User: The target is a sortilin N-terminal domain-containing protein from a Chloroflexota bacterium, possibly just one domain of it: MNVVVVDPRNPKNVFAAGIAGVFRSNDAGLNWESKSNGLENAAIVALAQNPTKPDTLFASTENGKIFRSDDGAQSWQFVSAGETK

The starting binder is a nanobody: DVQLVESGGGLVQPGGSLRLSCAASGRTFSTYAMGWFRQAPGKAREFVVAITSGGRTLDAVSLEGRFTISRDNAKNTVYLQINSLRPEDTAVYYCASQGKGRSPFLEGEEAYDYWGQGTLVTVSS

Backbone model:
């Protein structure tokens, strides 16, 4: 399963996530760079970008863990685990 | 340069099994995703299965879990185990390796820079 998030303020800035972690493109999906530093080796099932702070993102893993980035996915910090809603 | 060489294809009976191998040379592939595709006569090449650098796998839903990918990073080799073979599995099977900067969408051919020559699997009817 893959998730795609397009930055509404810069459509060339695209994030994707799935079984290989989080990736970022700065050319509208033509080329991608791995952006999984700080994430565990688990499938990413959800990805969200703050629309007014595009460098802030949240990712959730298949194991129910939530990670946050404040630097455009360059690094991720664990936020919570095992929680629904 | 970089080469991928498939082997292990052949003629098998329906219900049988095969293990295909893909030996990589020219660089170490342990940090890249690898995949298997196949092309049946007269059809477009289609995704079969992929494995990430971290060892997670993705398989085509239509193949009902009959295809299993694995990797042996020490031997720079990727394997495809094919079980419960059916006549419609007759195809040339291709090994593929991801390149730098490639798409994370491992089901697409565009995720892969390097391709083998293919090995033929024939399932008798």
């Amino acid at each position: 399963m893959n998730v795609v998030v397009v930055d509404p303020r810069n459509p060339k800035n695209v994030f994707a996530a799935g079984i290989a972690g989080v990736f970022r493109s700065n050319d509208a999906g033509l080329n991608w760079e791995s952006k999984s530093n700080g994430l565990e080796n688990a499938a990413i099932v959800a990805l969200a970008q703050n629309p007014t702070k595009p460098d802030t993102l949240f990712a959730s893993t298949e194991n129910g863990k939530i990670f946050r980035s404040d630097d455009g996915a360059q690094s991720w910090q664990f936020v919570s685990a095992g929680e629904t809603k | 340069d970089v080469q991928l060489v498939e082997s292990g294809g052949g003629l098998v009976q329906p219900g049988g099994s095969l293990r295909l191998s893909c030996a990589a040379s020219g660089r170490t592939f342990s940090t890249y995703a690898m995949g298997w595709f196949r092309q049946a006569p007269g059809k477009a090449r289609e995704f079969v299965v992929a494995i990430t650098s971290g060892g997670r796998t993705l398989d085509a839903v239509s193949l009902e879990g009959r295809f299993t990918i694995s990797r042996d990073n020490a031997k720079n080799t990727v394997y495809l185990q094919i079980n419960s073979l059916r006549p419609e599995d007759t195809a040339v099977y291709y090994c593929a390796s991801q390149g730098k900067g490639r798409s994370p969408f491992l089901e697409g051919e565009e995720a892969y820079d390097y391709w083998g020559q293919g090995t033929l699997v024939t399932v008798s009817s």

Where do they meet?

Model: The nanobody's CDR2 loop lies against target Ile19, Ala20, Asn41, Ala42, Ala43 and Glu62. Its CDR3 covers Val4, Ala16 and Phe23 on the target's strands, plus Asn2, Ile19 and Trp32 in loops. Numbering runs sequentially along each chain and follows no antibody scheme. Every structure and binding verdict here is computed, not measured.

User: What happens with R56Y/G101Q, one change in each loop?

Model: Computed binding goes down, so the start remains the working design. Binder Arg56 packs on target Ala42 and Ala43 and forms a salt bridge with Glu62, while Gly101 makes a backbone-to-backbone hydrogen bond with target Trp32. The mutant has no reliable pose, and neither change can be singled out.

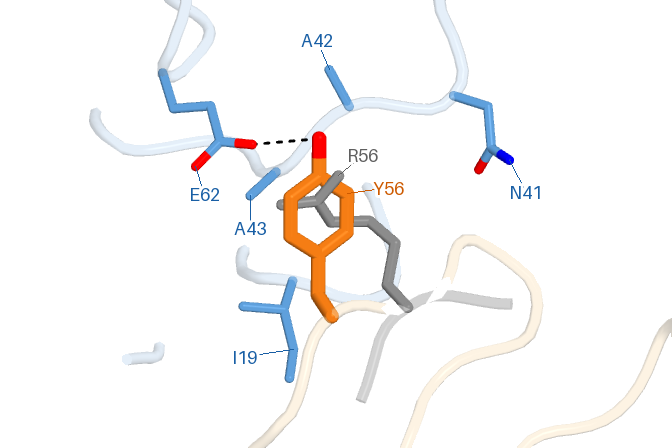
R56Y is shown near target Ile19, Asn41, Ala42, Ala43 and Glu62, with the old side chain gray, the new one orange and target residues blue. Only one of the repeated predictions is pictured each time, with dashes for its possible hydrogen bonds; only those that persist from model to model count as bonds in the text.

User: And G101L alone?

Model: Predicted affinity is essentially unchanged, and the change is not kept. Leu101 only grazes target Asn31. The backbone bond to Trp32 disappears, as does binder Phe105's contact with target Ala16, which suggests that neither is essential.

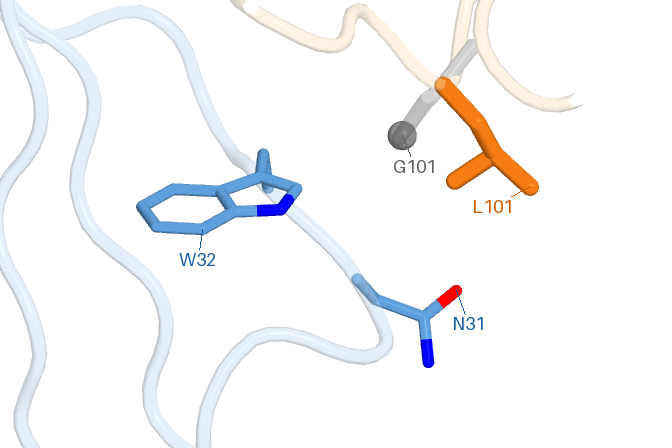
G101L is shown with target Asn31 and Trp32.

User: What about G101K/R102L in CDR3?

Model: This pair is predicted to improve binding and becomes the working design. Lys101 gives up the Trp32 bond and brushes target Leu30 and Asn31. Where Arg102 skims Trp32, Leu102 skims Phe23, Trp32 and Ser34. Phe105 loses Ala16. Leucine may suit the aromatic surroundings, but such light contacts explain little, and the credit belongs to the pair.

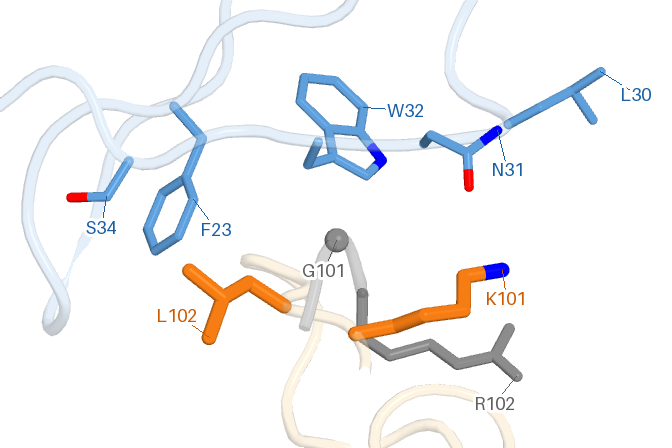
G101K/R102L is shown with target Phe23, Leu30, Asn31, Trp32 and Ser34.

User: Further along CDR3, how does P104Y/F105D fare?

Model: Computed binding goes down sharply. Tyr104 keeps proline's contacts with target Ala16, Phe23 and Trp32 and adds Asn2 and Val4. Asp105, however, hardly reaches Asn2, whereas Phe105 packs on Asn2, Val4 and Trp32. A charge replacing an aromatic ring could be costly, as could losing proline's rigidity.

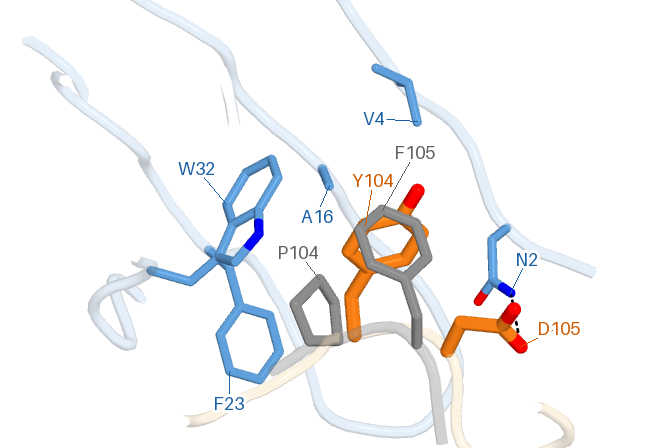
P104Y/F105D is shown with target Asn2, Val4, Ala16, Phe23 and Trp32.

User: What does R56Y do by itself?

Model: The predicted effect is negative. Tyr56 still packs on target Ile19 and Ala43, and it contacts Glu62 with a hydrogen bond in place of the salt bridge. It loses Ala42, and binder Gly54 loses its backbone hydrogen bond to target Asn41. The rigid ring may fit poorly enough to shift CDR2.

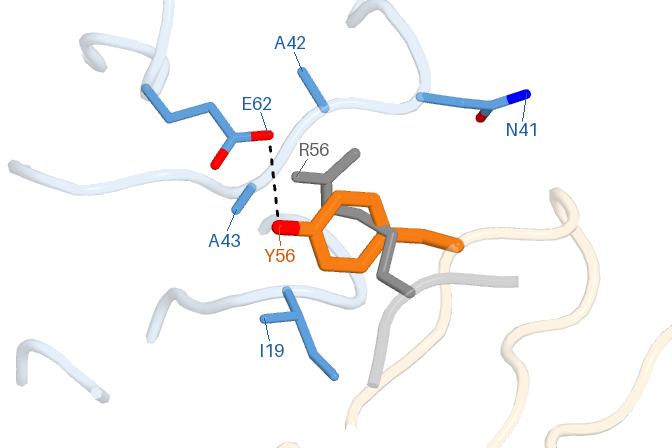
R56Y is shown with target Ile19, Asn41, Ala42, Ala43 and Glu62.

User: How about T52I/P104F, in CDR2 and CDR3?

Model: This mutant is expected to be a much weaker binder. In the working design, Thr52 rests on target Ile19 and Ala20, and Pro104 on Ala16, Phe23 and Trp32. With both enlarged, no dependable pose emerges. Crowding is possible at either site, but the cause is unresolved.

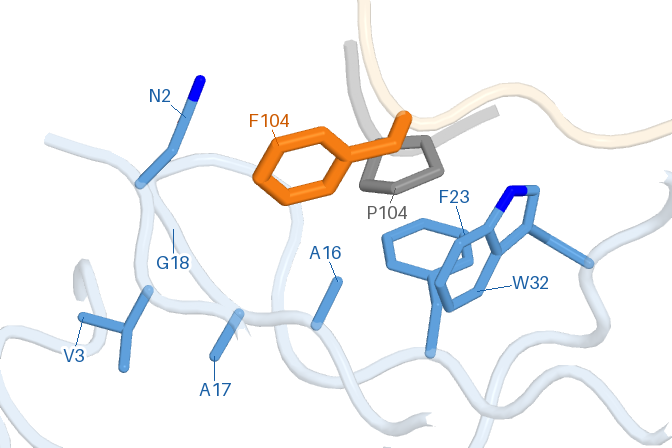
P104F is shown with target Asn2, Val3, Ala16, Ala17, Gly18, Phe23 and Trp32.

User: F105Y adds just a hydroxyl. What follows?

Model: Predicted affinity decreases. The ring keeps target Asn2 and Trp32 but loses Val4. A hydroxyl is costly to bury without a partner, so this largely nonpolar patch probably prefers phenylalanine.

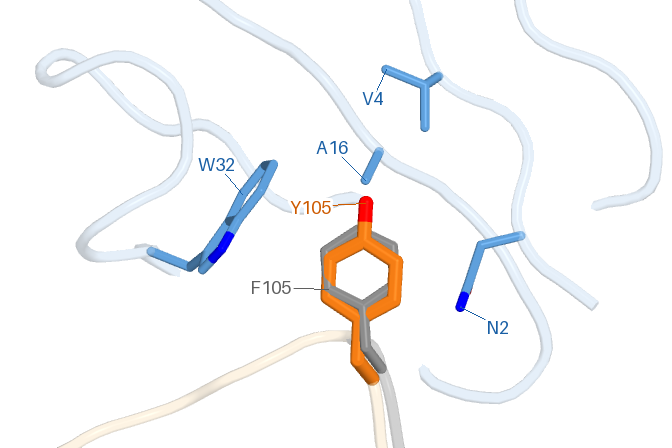
F105Y is shown with target Asn2, Val4, Ala16 and Trp32.

User: And L102F?

Model: It is predicted to impair binding, so Leu102 stays. Phe102 packs against target Phe23, replacing leucine's light touches on Phe23, Trp32 and Ser34. The contacts leave the decline unexplained, and firmer packing on one residue is no guarantee of a gain.

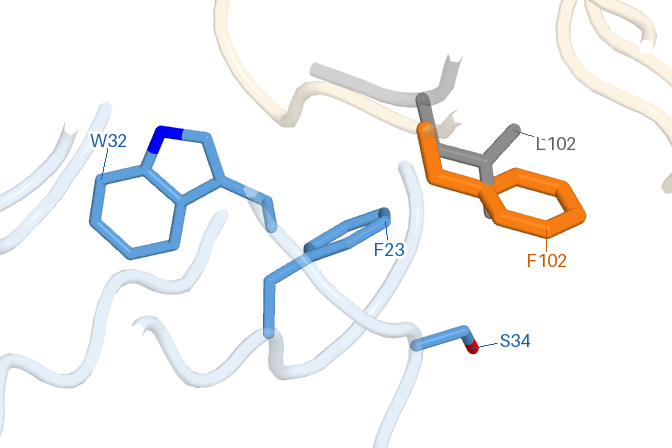
L102F is shown with target Phe23, Trp32 and Ser34.

User: Back in CDR2, what does R56L do?

Model: Computed binding goes up, and Leu56 joins the working design. Arginine's salt bridge to target Glu62 and its Ala43 contact are gone. Leucine keeps Ile19 and Ala42 and adds Asn41, while binder Phe105 regains Ala16. A compact nonpolar side chain seems to fit here better than arginine or tyrosine, even without the charge pair.

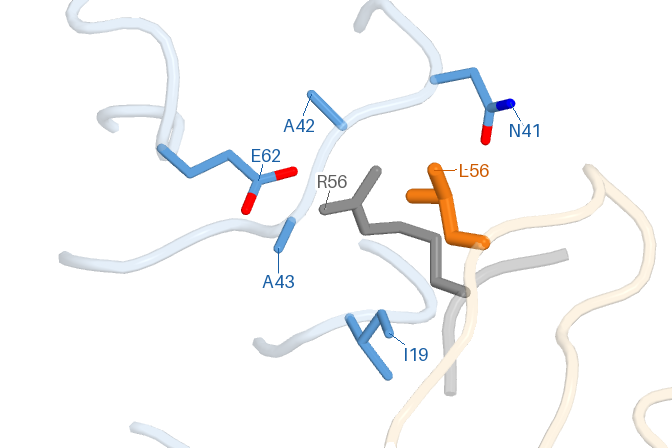
R56L is shown with target Ile19, Asn41, Ala42, Ala43 and Glu62.

User: What about nearby G54T?

Model: The predicted effect is neutral, and Gly54 stays. Thr54 preserves the backbone hydrogen bond to target Asn41, adds another hydrogen bond and packs against the same residue. These additions may only repay the cost of displacing water or constraining the loop.

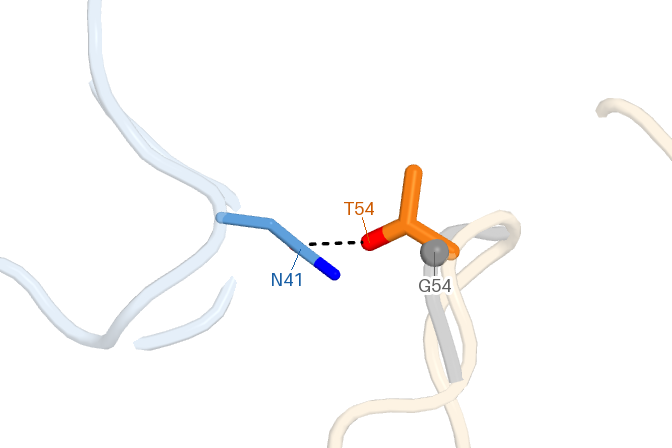
G54T is shown with target Asn41.

User: What comes of S103G in CDR3?

Model: Predicted affinity decreases steeply. Serine and glycine both make only glancing contact with target Phe23 and Trp32, but binder Phe105 loses Val4 and Ala16. Glycine allows more backbone freedom, so Ser103 may matter by holding the loop in a shape that seats Phe105.

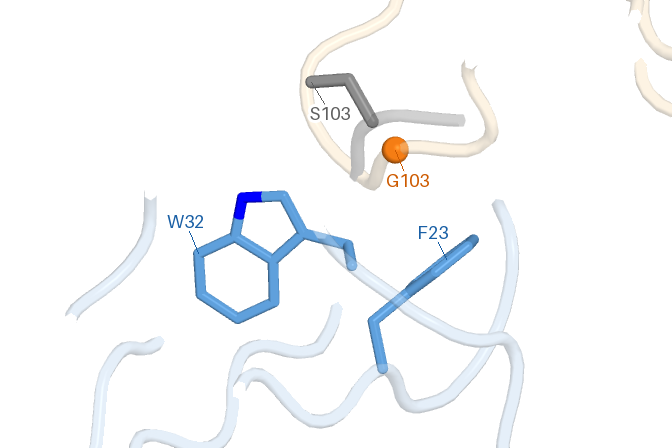
S103G is shown with target Phe23 and Trp32.

User: And L58E, in CDR2?

Model: The mutant is expected to be a stronger binder, and Glu58 is carried forward. Like leucine, it packs on target Ile19, and it adds a hydrogen bond to the backbone of target Met1. Binder Leu106 also picks up contact with Ile19. Glutamate plausibly does two jobs, packing with its carbon chain and bonding with its tip.

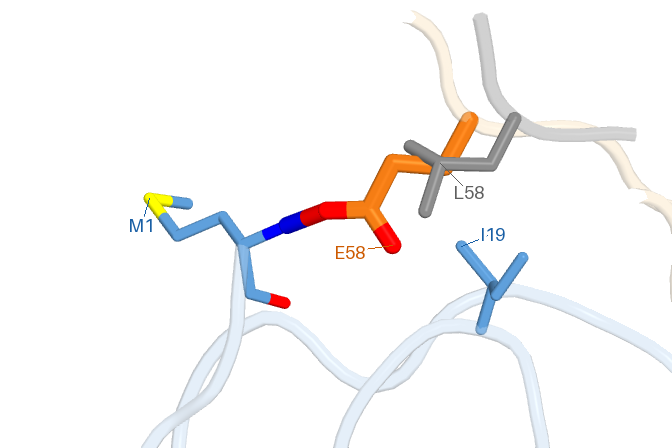
L58E is shown with target Met1 and Ile19.

User: How does P104I compare?

Model: The predicted effect is strongly negative. Pro104 now hydrogen-bonds through its backbone to target Asn2, besides packing on Ala16, Phe23 and Trp32. With isoleucine, the complex cannot be placed with confidence. Since this is a lone change, it suggests that greasiness is not enough and that proline's shape or backbone restraint matters.

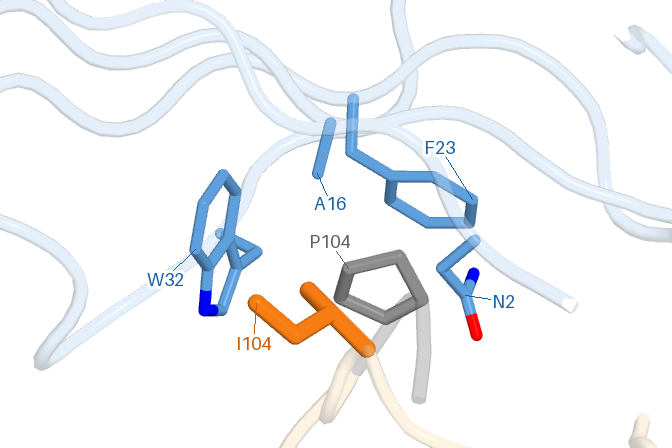
P104I is laid onto the earlier design's pose, with target Asn2, Ala16, Phe23 and Trp32.

User: What happens with G54D/K101I?

Model: Computed binding goes down a long way. Asp54 retains the backbone bond to target Asn41 and packs against it. Ile101 has no consistent target contact, whereas lysine brushes Leu30 and Asn31. These small differences do not account for the drop, and either change could be responsible.

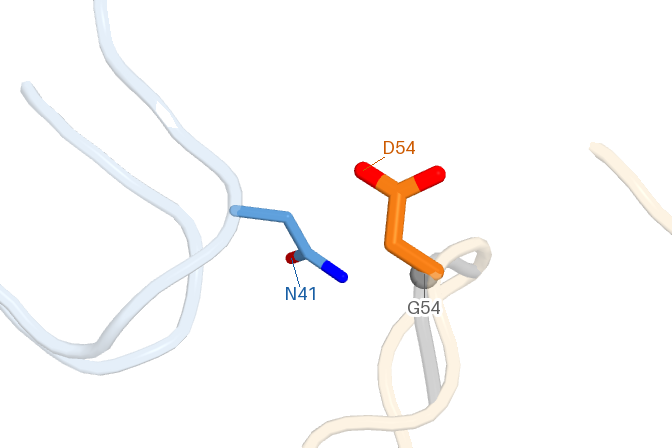
G54D is shown with target Asn41.

User: What does L56E do?

Model: It is predicted to impair binding severely. Glu56 still packs on target Ile19 and Ala42, but loses Asn41 and brings a negative charge close to target Glu62. Repulsion is the likely reason. The same amino acid that suits binder position 58 meets a different neighbor here.

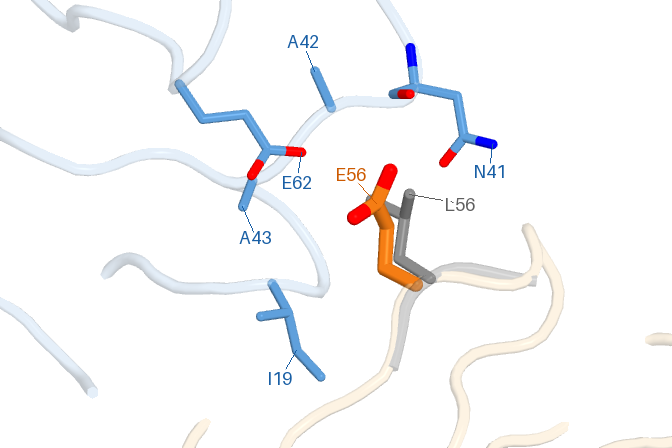
L56E is shown with target Ile19, Asn41, Ala42, Ala43 and Glu62.

User: And T52V/L56D, both in CDR2?

Model: A far weaker binder is expected. Val52 packs on target Ile19 and Ala20 just as threonine does. Asp56 loses leucine's packing and sits near the like charge of Glu62, and binder Gly54's bond to Asn41 breaks. The resemblance to L56E points toward aspartate, although valine's share is unknown.

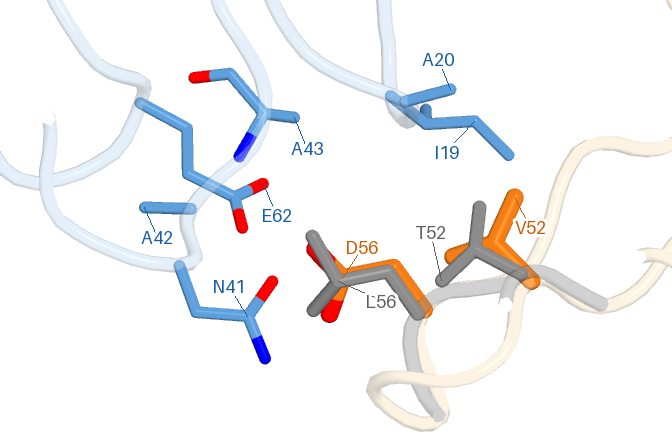
T52V/L56D is shown with target Ile19, Ala20, Asn41, Ala42, Ala43 and Glu62.

User: What does F105Y do now that Leu56 and Glu58 are present?

Model: Predicted affinity again decreases. Tyr105 holds target Asn2, Val4 and Trp32 but loses Ala16. In both backgrounds tyrosine gives up a small nonpolar partner, consistent with its hydroxyl keeping the ring from settling fully.

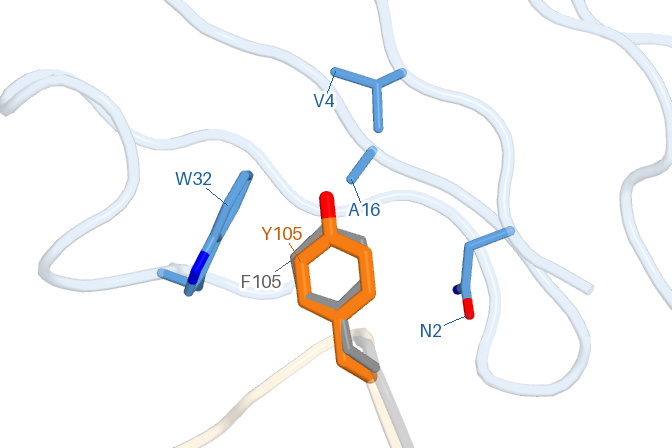
F105Y is shown with target Asn2, Val4, Ala16 and Trp32.

User: How does P104Q/F105S fare?

Model: Computed binding goes down heavily, and the working design stands. Pro104 and Phe105 together cover target Asn2, Val4, Ala16, Phe23 and Trp32, and the polar replacements yield no trustworthy pose. Losing nonpolar packing and loop restraint together is a plausible cause, though the two changes cannot be separated.

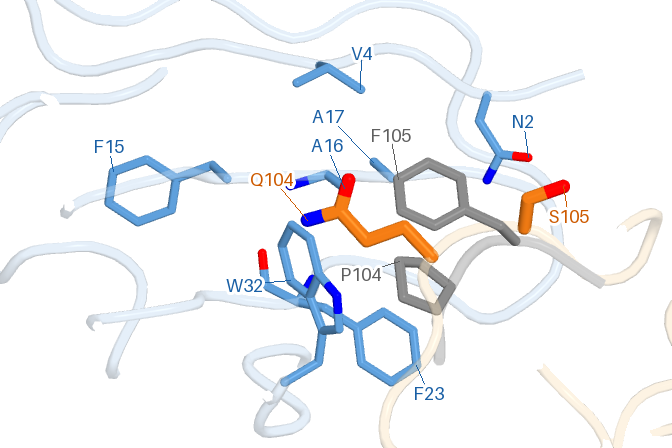
P104Q/F105S is laid onto the earlier design's pose, with target Asn2, Val4, Phe15, Ala16, Ala17, Phe23 and Trp32.

User: Which design is best overall?

Model: The one carrying R56L/L58E/G101K/R102L. It is expected to be a much stronger binder than the start, and its interface is modelled with confidence.

Its sequence is: DVQLVESGGGLVQPGGSLRLSCAASGRTFSTYAMGWFRQAPGKAREFVVAITSGGLTEDAVSLEGRFTISRDNAKNTVYLQINSLRPEDTAVYYCASQGKKLSPFLEGEEAYDYWGQGTLVTVSS

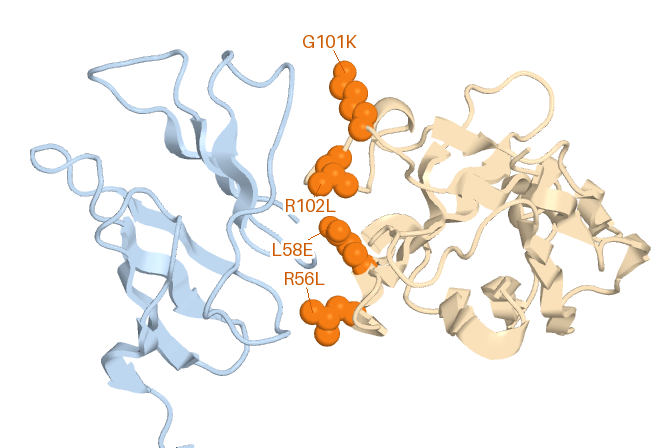
The whole final complex is shown with the target pale blue, the binder pale orange and the side chains that differ from the start as orange spheres.

User: So what does this target want from a binder?

Model: The predictions favor a well-shaped, nonpolar CDR3 over target Val4, Ala16, Phe23 and Trp32. That means proline at binder position 104 and phenylalanine at 105, both also contacting Asn2, with Ser103 apparently supporting them. Leu102, favored together with Lys101, packs on Phe23 in the final model.

Around target Ile19, they favor a compact hydrophobic leucine at 56 and a glutamate at 58 that reaches the Met1 backbone. Thr52 and Leu106 also pack on Ile19, and Gly54's backbone bonds to Asn41.

They argue against acids at 56 beside target Glu62, aromatic rings at 56 or 102, glycine at 103, replacing Pro104, and even one added hydroxyl at 105.